Client: The target is isoprenyl transferase from Wolinella succinogenes: MRELNELKHLAIIMDGNGRWAQERGKQRVRGHEKGAETIREITMFCSKSDISFLTLYAFSTENWKRPKTEVDFLMRLLSDYLKKEAEVYLKNNIRFKAIGDLSRFSSRLLDEIETLTQKSASCSGLTQVLALNYGSKDEIIRATQKMIEAGVEVSEENLSRFLDTAFAPDVDMLVRTGGDYRLSNYLLWQSSYAELFFTPTLWPDFTAGELAIQIEEFKRRKRRFGGI

The starting binder is a nanobody: QWQLVESGGGLVQAGGSLRLSCTASGFTISNYVMAWYRQTAGNEREWVAFITPEDGTLYAKSVKGRFTISRDNAKNTVYLQMNSLKPEDTAVYYCATYELLPSGIVPLKYWGQGTPVTVSS

Predicted complex (target, then binder):
């Protein structure tokens, strides 16, 4: 049973952490710390709502080009987040998954990702998906190689079954914070029919309140177009 | 000064109903996202319902179909109609709003004092 205007899969590009810090005369790492708090607020809101999947663009393949000290800080912040939030996930029935090419991360970080994935696997509420070392073009190439190796027929359905996101429906709603109007190689296949929202609000300033306004507009868009 | 004052809490039997009110002073609620949150002992406040400036409503799945958020702009008051109450709805209920700045909506800054609700089995 699928209703018009149902929001099952929300995807977010979390942009603006560095600018948030710079505007306040702070080190960029403070913006990333504040942005992690925003992730928690949005995740908790989604977990209490009817949203089934929340996919967050946490680290793109292009982020390796940042200064090594910032990359190292982001890796530590991710590790701390995974460890610190495990109890919160279990308490709130939140399943964790990671997508992207994880082979580039340290064995310690891979173990932390796997540990949270396994601990939360039986949770049946919101699935929070972190896109890590993720790029949609890379994902499509990897899925295509898997499809060839499996010997299956080339089709939209079969390609989708080999994507990192095969466990989730396509994206219904995509939000980008931080003022830019582009997808940045994020979930290109999965977002082909998504309603797109772009806001100048920087990620550390984003709130469940602003998301609520955007969700109401999502519902209005679906009503206006009547299933087109 | 912006103030939010909740009322209408109390003791009620499971299956019963209560209507909470939140009267705002110092600002006009019609231009703001208004919210109800609740807090049980030892836990953080959790979202219950939002109402948007355009009267869009969102509910936590634990209360959907049982609770209704509404407002009366002429009275500058937000309501939470709570029906089919369960013991797990026992909490202190808080009204909240977001302050609007030129750059957009900011984090929740204004909370009421809370109104306790106890649902007995």
């Amino acid at each position: 049973m699928r209703e018009l205007n149902e929001l099952k899969h929300l995807a977010i590009i979390m942009d603006g952490n560095g600018r948030w810090a710079q505007e306040r005369g702070k080190q960029r790492v403070r913006g990333h710390e504040k942005g992690a708090e925003t992730i928690r607020e949005i995740t908790m809101f989604c977990s209490k709502s009817d949203i089934s999947f929340l996919t967050l663009y946490a680290f793109s393949t292009e982020n390796w080009k940042r200064p090594k000290t910032e990359v190292d800080f982001l890796m530590r912040l991710l590790s701390d987040y995974l460890k610190k939030e495990a109890e919160v996930y279990l308490k709130n029935n939140i399943r964790f998954k990671a997508i992207g090419d994880l082979s580039r991360f340290s064995s310690r970080l891979l173990d932390e990702i796997e540990t949270l994935t396994q601990k939360s696997a039986s949770c049946s509420g919101l699935t929070q998906v972190l896109a890590l070392n993720y790029g949609s073009k890379d994902e499509i190439i990897r899925a295509t190689q898997k499809m060839i190796e499996a010997g299956v027929e080339v089709s939209e359905e079969n390609l989708s079954r080999f994507l990192d996101t095969a466990f989730a429906p396509d994206v219904d709603m995509l939000v980008r914070t931080g003022g830019d109007y582009r997808l940045s190689n994020y979930l290109l296949w999965q977002s082909s029919y998504a309603e797109l929202f772009f806001t100048p609000t920087l990620w550390p300033d984003f709130t469940a309140g602003e998301l609520a306004i955007q969700i109401e507009e999502f519902k209005r868009r679906k009503r206006r177009f009547g299933g087109i | 000064q912006w103030q939010l004052v909740e009322s209408g809490g109390g003791l009620v039997q499971a299956g019963g109903s209560l209507r909470l009110s939140c009267t705002a002073s110092g600002f006009t609620i019609s231009n703001y996202v208004m919210a109800w949150y609740r807090q049980t002992a030892g836990n953080e406040r959790e979202w219950v319902a939002f109402i948007t400036p355009e009267d869009g409503t969102l509910y936590a799945k634990s209360v959907k179909g049982r609770f209704t958020i509404s407002r009366d702009n002429a009275k500058n008051t937000v309501y939470l109609q709570m029906n089919s109450l369960k013991p797990e709805d026992t909490a202190v209920y808080y009204c909240a709003t977001y302050e609007l700045l030129p750059s957009g909506i900011v984090p929740l800054k204004y909370w009421g004092q809370g109104t306790p609700v106890t649902v007995s089995s």

Where do they meet?

Consultant: On a mostly helical surface. Numbering sequentially along each chain, binder Val33, Trp47, Phe50 and Leu58 cover a patch that includes target Phe45, Ala208, Gly209, Ala212, Ile213 and Ile215. Around it, binder Glu44, Glu54 and Lys64 form salt bridges with target Arg40, Arg220 and Asp50, respectively. All structures and outcomes here are a model's predictions, plausible but unverified by experiment.

Client: What does p.Thr52Asn do in CDR2?

Consultant: It gives a poorer predicted binder. Thr52 grazes target Ala212, Ile213 and Glu216, whereas Asn52 rests against Glu216 alone. Threonine's methyl group may suit this partly nonpolar spot better than an amide. The start remains the incumbent, our best design so far.

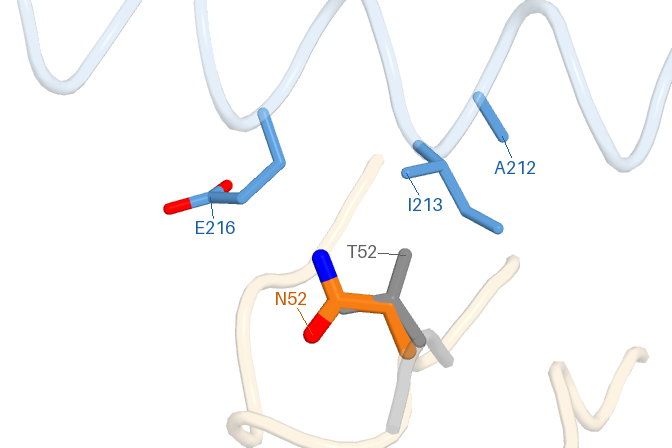
The change p.Thr52Asn, old side chain gray and new orange, with target Ala212, Ile213 and Glu216 in blue. Each close-up shows one of several predicted models, with close polar atoms joined by dashes; the discussion ignores those that don't recur across predictions.

Client: And p.Phe50Met+p.Glu54Thr?

Consultant: The pair is predicted to be advantageous and is carried forward. Met50 keeps target Phe45 and Ala208 but loses Ala212. Thr54 trades the salt bridge to target Arg220 for a hydrogen bond to Glu216, which binder Thr52 now bonds with too. Hydroxyls around that carboxylate may help, though neither change is isolated.

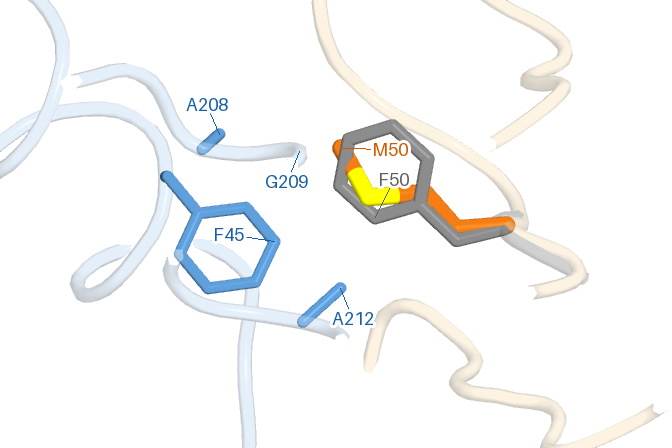
The change p.Phe50Met, with target Phe45, Ala208, Gly209 and Ala212.

Client: How does p.Val33Leu+p.Pro102Phe fare?

Consultant: It is less likely to bind, by the model, so the incumbent stays. Leu33 meets target Gly209 and Ile213 as valine does, and Phe102 leans on target Pro200. However, the nanobody shifts, and its Met50 loses target Ala208. Added bulk at either position could be disturbing the fit.

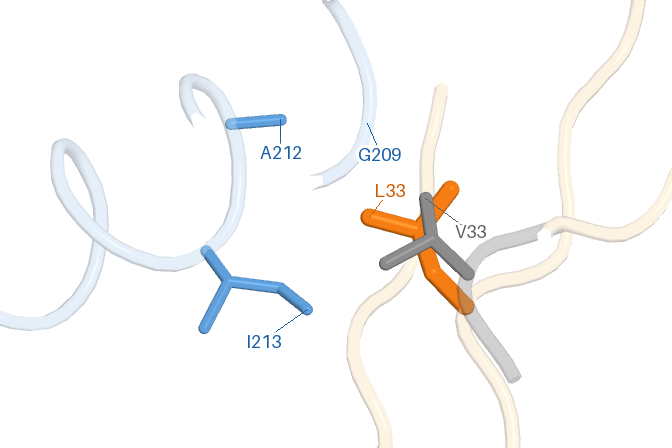
The change p.Val33Leu, with target Gly209, Ala212 and Ile213.

Client: What about p.Asp55Gly+p.Pro107Gln?

Consultant: That is predicted to be severely damaging and is dropped. In the incumbent, Asp55 brushes target Glu216, and Pro107 lies against target Asp205 and Thr207. The variant cannot be placed reliably, so there are no new contacts to explain the loss.

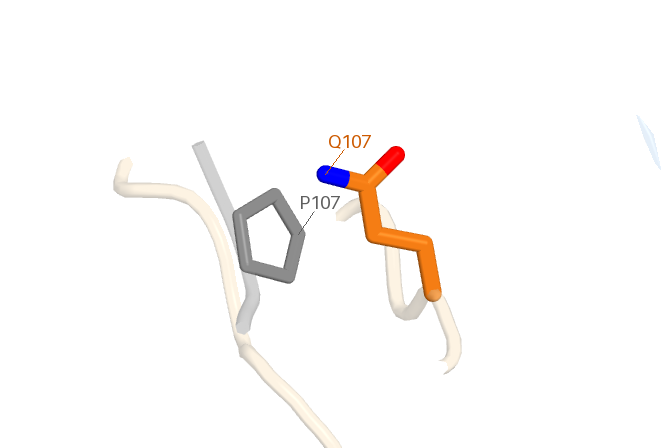
The change p.Pro107Gln, with the old binder overlaid on the new pose and no target residue near enough to draw.

Client: And p.Pro102Asp+p.Ser103Gly, in CDR3?

Consultant: It is predicted to be tolerated, without displacing the incumbent. Pro102 and Ser103 only skim target Pro200 and Asp205, respectively. Afterwards, Asp102 has no lasting contact and Gly103 just reaches Pro200, suggesting that this stretch contributes little.

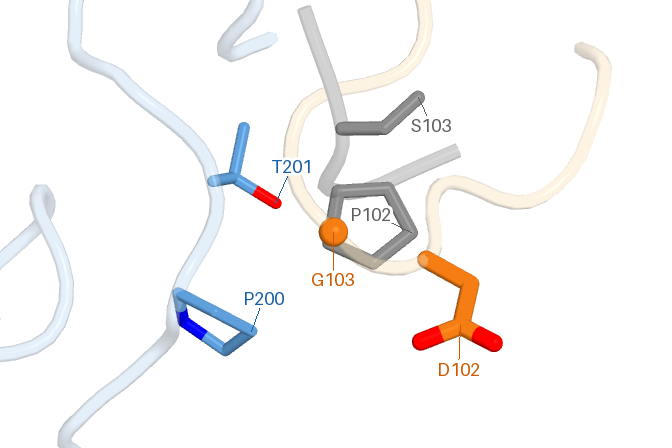
The changes p.Pro102Asp+p.Ser103Gly, with target Pro200 and Thr201.

Client: What comes of p.Thr54Ser?

Consultant: An equally good predicted binder, or nearly so, and the incumbent stands. Both side chains hydrogen-bond to target Glu216, so threonine's methyl group appears dispensable here.

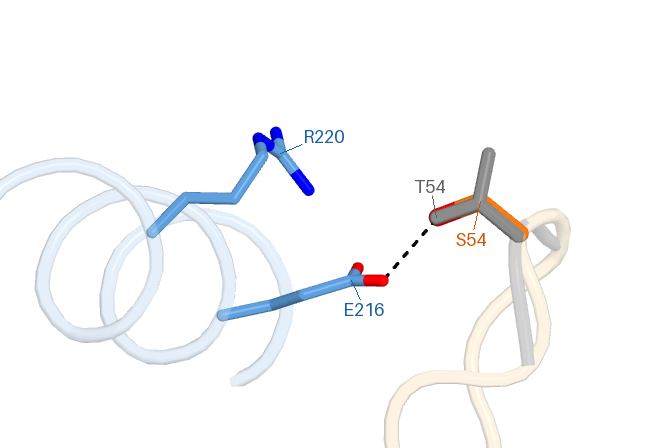
The change p.Thr54Ser, with target Glu216 and Arg220.

Client: Then p.Thr54Ser+p.Leu100Arg?

Consultant: This is a better predicted binder and becomes the incumbent. Ser54 keeps the bond to target Glu216. In CDR3, Leu100 lies against target Glu210 and Ile213, while Arg100 stays against Glu210 and adds a salt bridge to it. Since the serine alone makes little difference, the gain probably comes from putting a positive charge beside that acid.

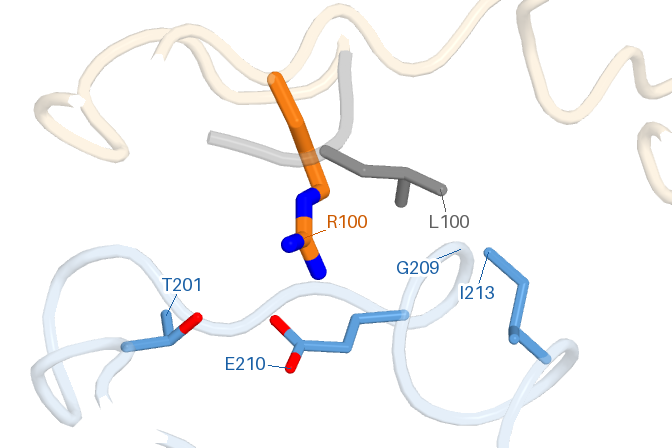
The change p.Leu100Arg, with target Thr201, Gly209, Glu210 and Ile213.

Client: How does the round with p.Met50Phe+p.Asp55Gly+p.Pro107Gln go?

Consultant: By the model, this variant is more likely to bind, and all three changes are kept. Phe50 adds target Gly209 and Ala212 to methionine's contacts with Phe45 and Ala208. Binder positions 55 and 107 stay marginal, near target Glu216 and Thr207. Meanwhile, binder Val106 gains a backbone hydrogen bond to target Thr207 and contact with Glu210.

The aromatic ring may fill the nonpolar patch better. But Gly55 and Gln107 are the pair from the fourth round, now also accompanied by Ser54 and Arg100. Their effect seems to depend on context, and Phe50 cannot take sole credit.

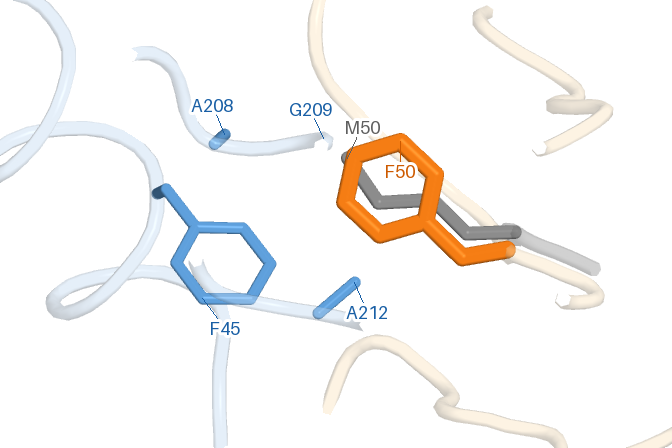
The change p.Met50Phe, with target Phe45, Ala208, Gly209 and Ala212.

Client: What about p.Tyr32Asn, in CDR1?

Consultant: It is predicted to be slightly advantageous and joins the incumbent. Neither residue touches the target consistently, so the contacts leave this small gain unexplained.

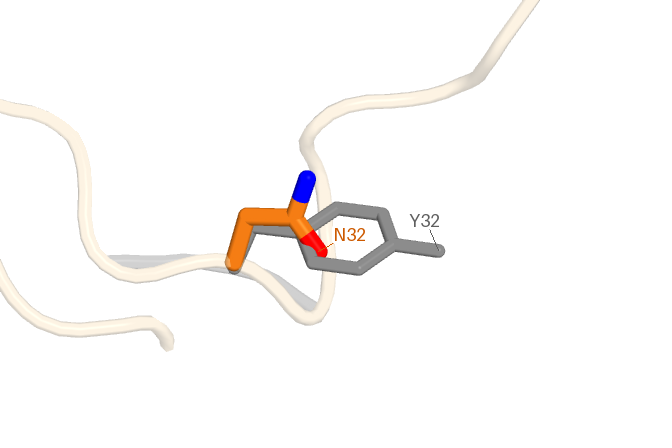
The change p.Tyr32Asn, with no target residue near enough to draw.

Client: And p.Leu58Glu?

Consultant: The result is a far poorer predicted binder, so leucine stays. Leu58 sits on target Ala212 and Ile215, while the glutamate variant has no dependable bound arrangement. A likely reason is the cost of stripping water from a carboxylate to press it against nonpolar side chains.

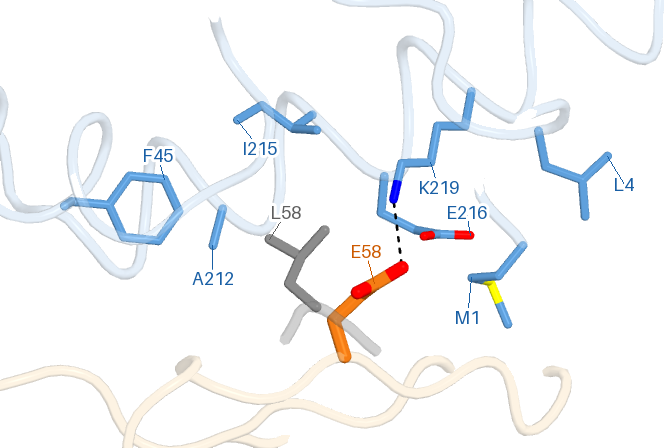
The change p.Leu58Glu, with nearby target residues including Phe45, Ala212, Ile215, Glu216 and Lys219.

Client: What does p.Ser54Asn+p.Ile105His do?

Consultant: It leaves the design about as likely to bind, by the model, and is not adopted. Asn54 loses serine's hydrogen bond to target Glu216. His105 keeps isoleucine's contact with target Asp205 and adds a hydrogen bond to its backbone. These effects may cancel, or both may be small.

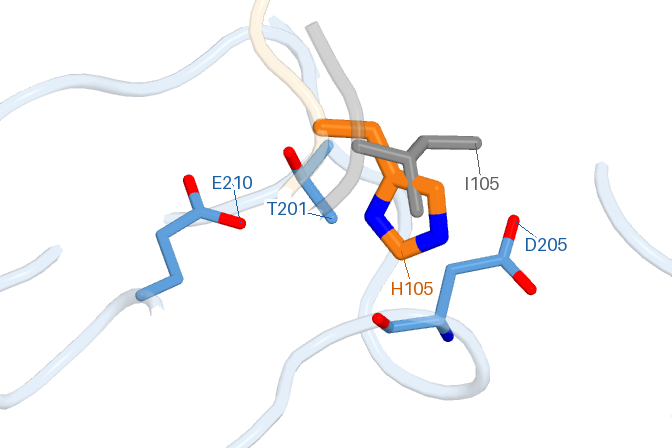
The change p.Ile105His, with target Thr201, Asp205 and Glu210.

Client: And p.Ser54Glu+p.Ile105Thr?

Consultant: The pair is predicted to be tolerated, with no gain, so the incumbent holds. Glu54 finds no steady partner, and the hydrogen bonds from binder positions 52, 54 and 56 to target Glu216 disappear. Position 105 moves from target Asp205 to a hydrogen bond with Thr201, and binder Glu46 gains a salt bridge to target Lys48, which may compensate.

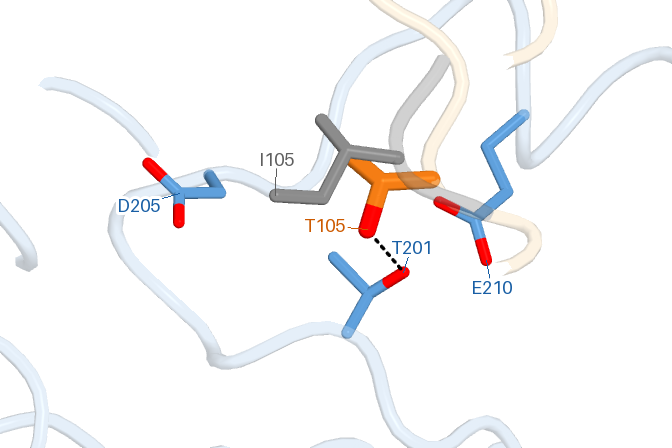
The change p.Ile105Thr, with target Thr201, Asp205 and Glu210.

Client: How about p.Ser54Glu+p.Ser103Asn?

Consultant: It is a comparable predicted binder, and the incumbent is unchanged. Neither residue at binder position 103 holds on to the target. The hydrogen bonds to target Glu216 again give way, while binder Glu46 pairs with target Lys48. Those hydrogen bonds therefore look replaceable.

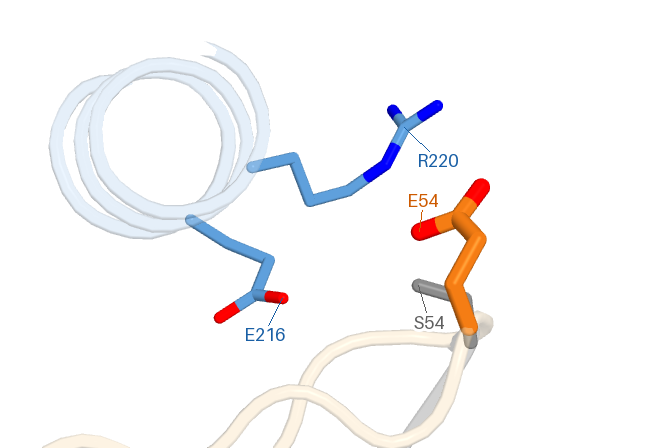
The change p.Ser54Glu, with target Glu216 and Arg220.

Client: What happens with p.Val33Leu+p.Phe50Ile+p.Val106Lys?

Consultant: Together they are predicted to be highly damaging, and none is kept. Leu33 retains target Ile213 and adds Gly209, but Ile50 loses target Ala208. Lys106 gives up valine's backbone bond to target Thr207 and its fit against Gly209, Glu210 and Ile213. Binder Tyr98 also loses target Thr207. Poorer coverage of the central patch is a plausible cause, though the blame cannot be assigned to one change.

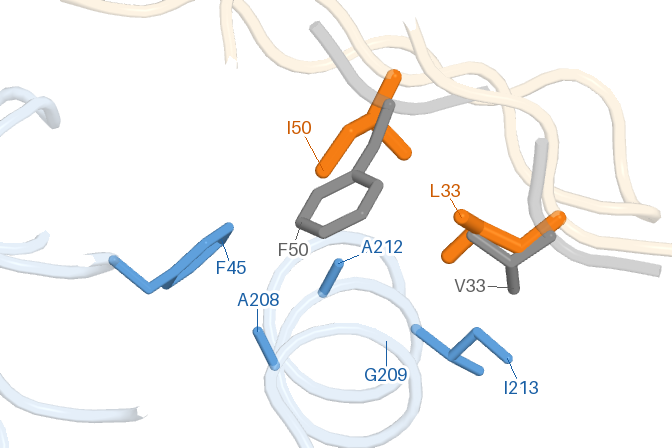
The changes p.Val33Leu+p.Phe50Ile, with target Phe45, Ala208, Gly209, Ala212 and Ile213.

Client: Which design ranks highest overall?

Consultant: The one carrying p.Tyr32Asn+p.Glu54Ser+p.Asp55Gly+p.Leu100Arg+p.Pro107Gln. It is a far better predicted binder than the start, with a confidently modelled interface. Its sequence is: QWQLVESGGGLVQAGGSLRLSCTASGFTISNNVMAWYRQTAGNEREWVAFITPSGGTLYAKSVKGRFTISRDNAKNTVYLQMNSLKPEDTAVYYCATYERLPSGIVQLKYWGQGTPVTVSS

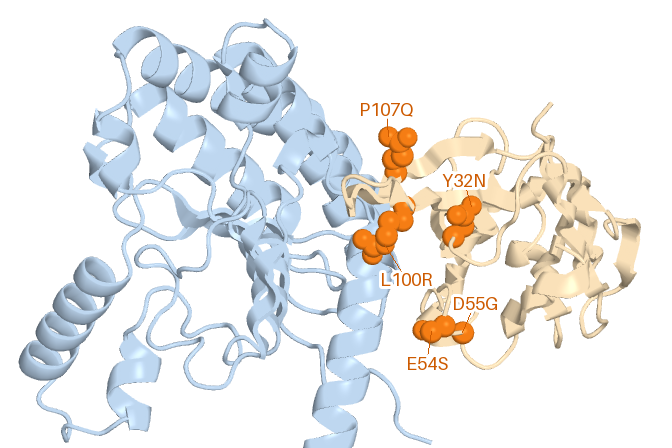
The whole final complex, target pale blue and binder pale orange, with side chains that differ from the start as orange spheres.

Client: So what does this target want from a binder?

Consultant: The predictions favor a close-fitting nonpolar centre. Binder Phe50 covers target Phe45, Ala208 and Ala212, with binder Trp47 alongside. Leu58 covers target Ala212 and Ile215, the compact Val33 and Val106 meet target Ile213, and Tyr98 lies over target Thr207 and Gly209.

Around that centre, they favor complementary polar groups: binder Thr52 by target Glu216, Glu44 opposite target Arg40, and Lys64 opposite target Asp50. Arginine is preferred to leucine at binder position 100, although its salt bridge to target Glu210 is not among the final design's main contacts. Binder positions 54, 102, 103 and 105 accept several polar or small residues.

The predictions argue against an acid at binder position 58, asparagine at 52, and the combinations that enlarge 33 and 102 or replace Val33, Phe50 and Val106 together. They support Gly55 with Gln107 only in the design that also has Phe50, Ser54 and Arg100, so that pair should not be assumed to transfer elsewhere.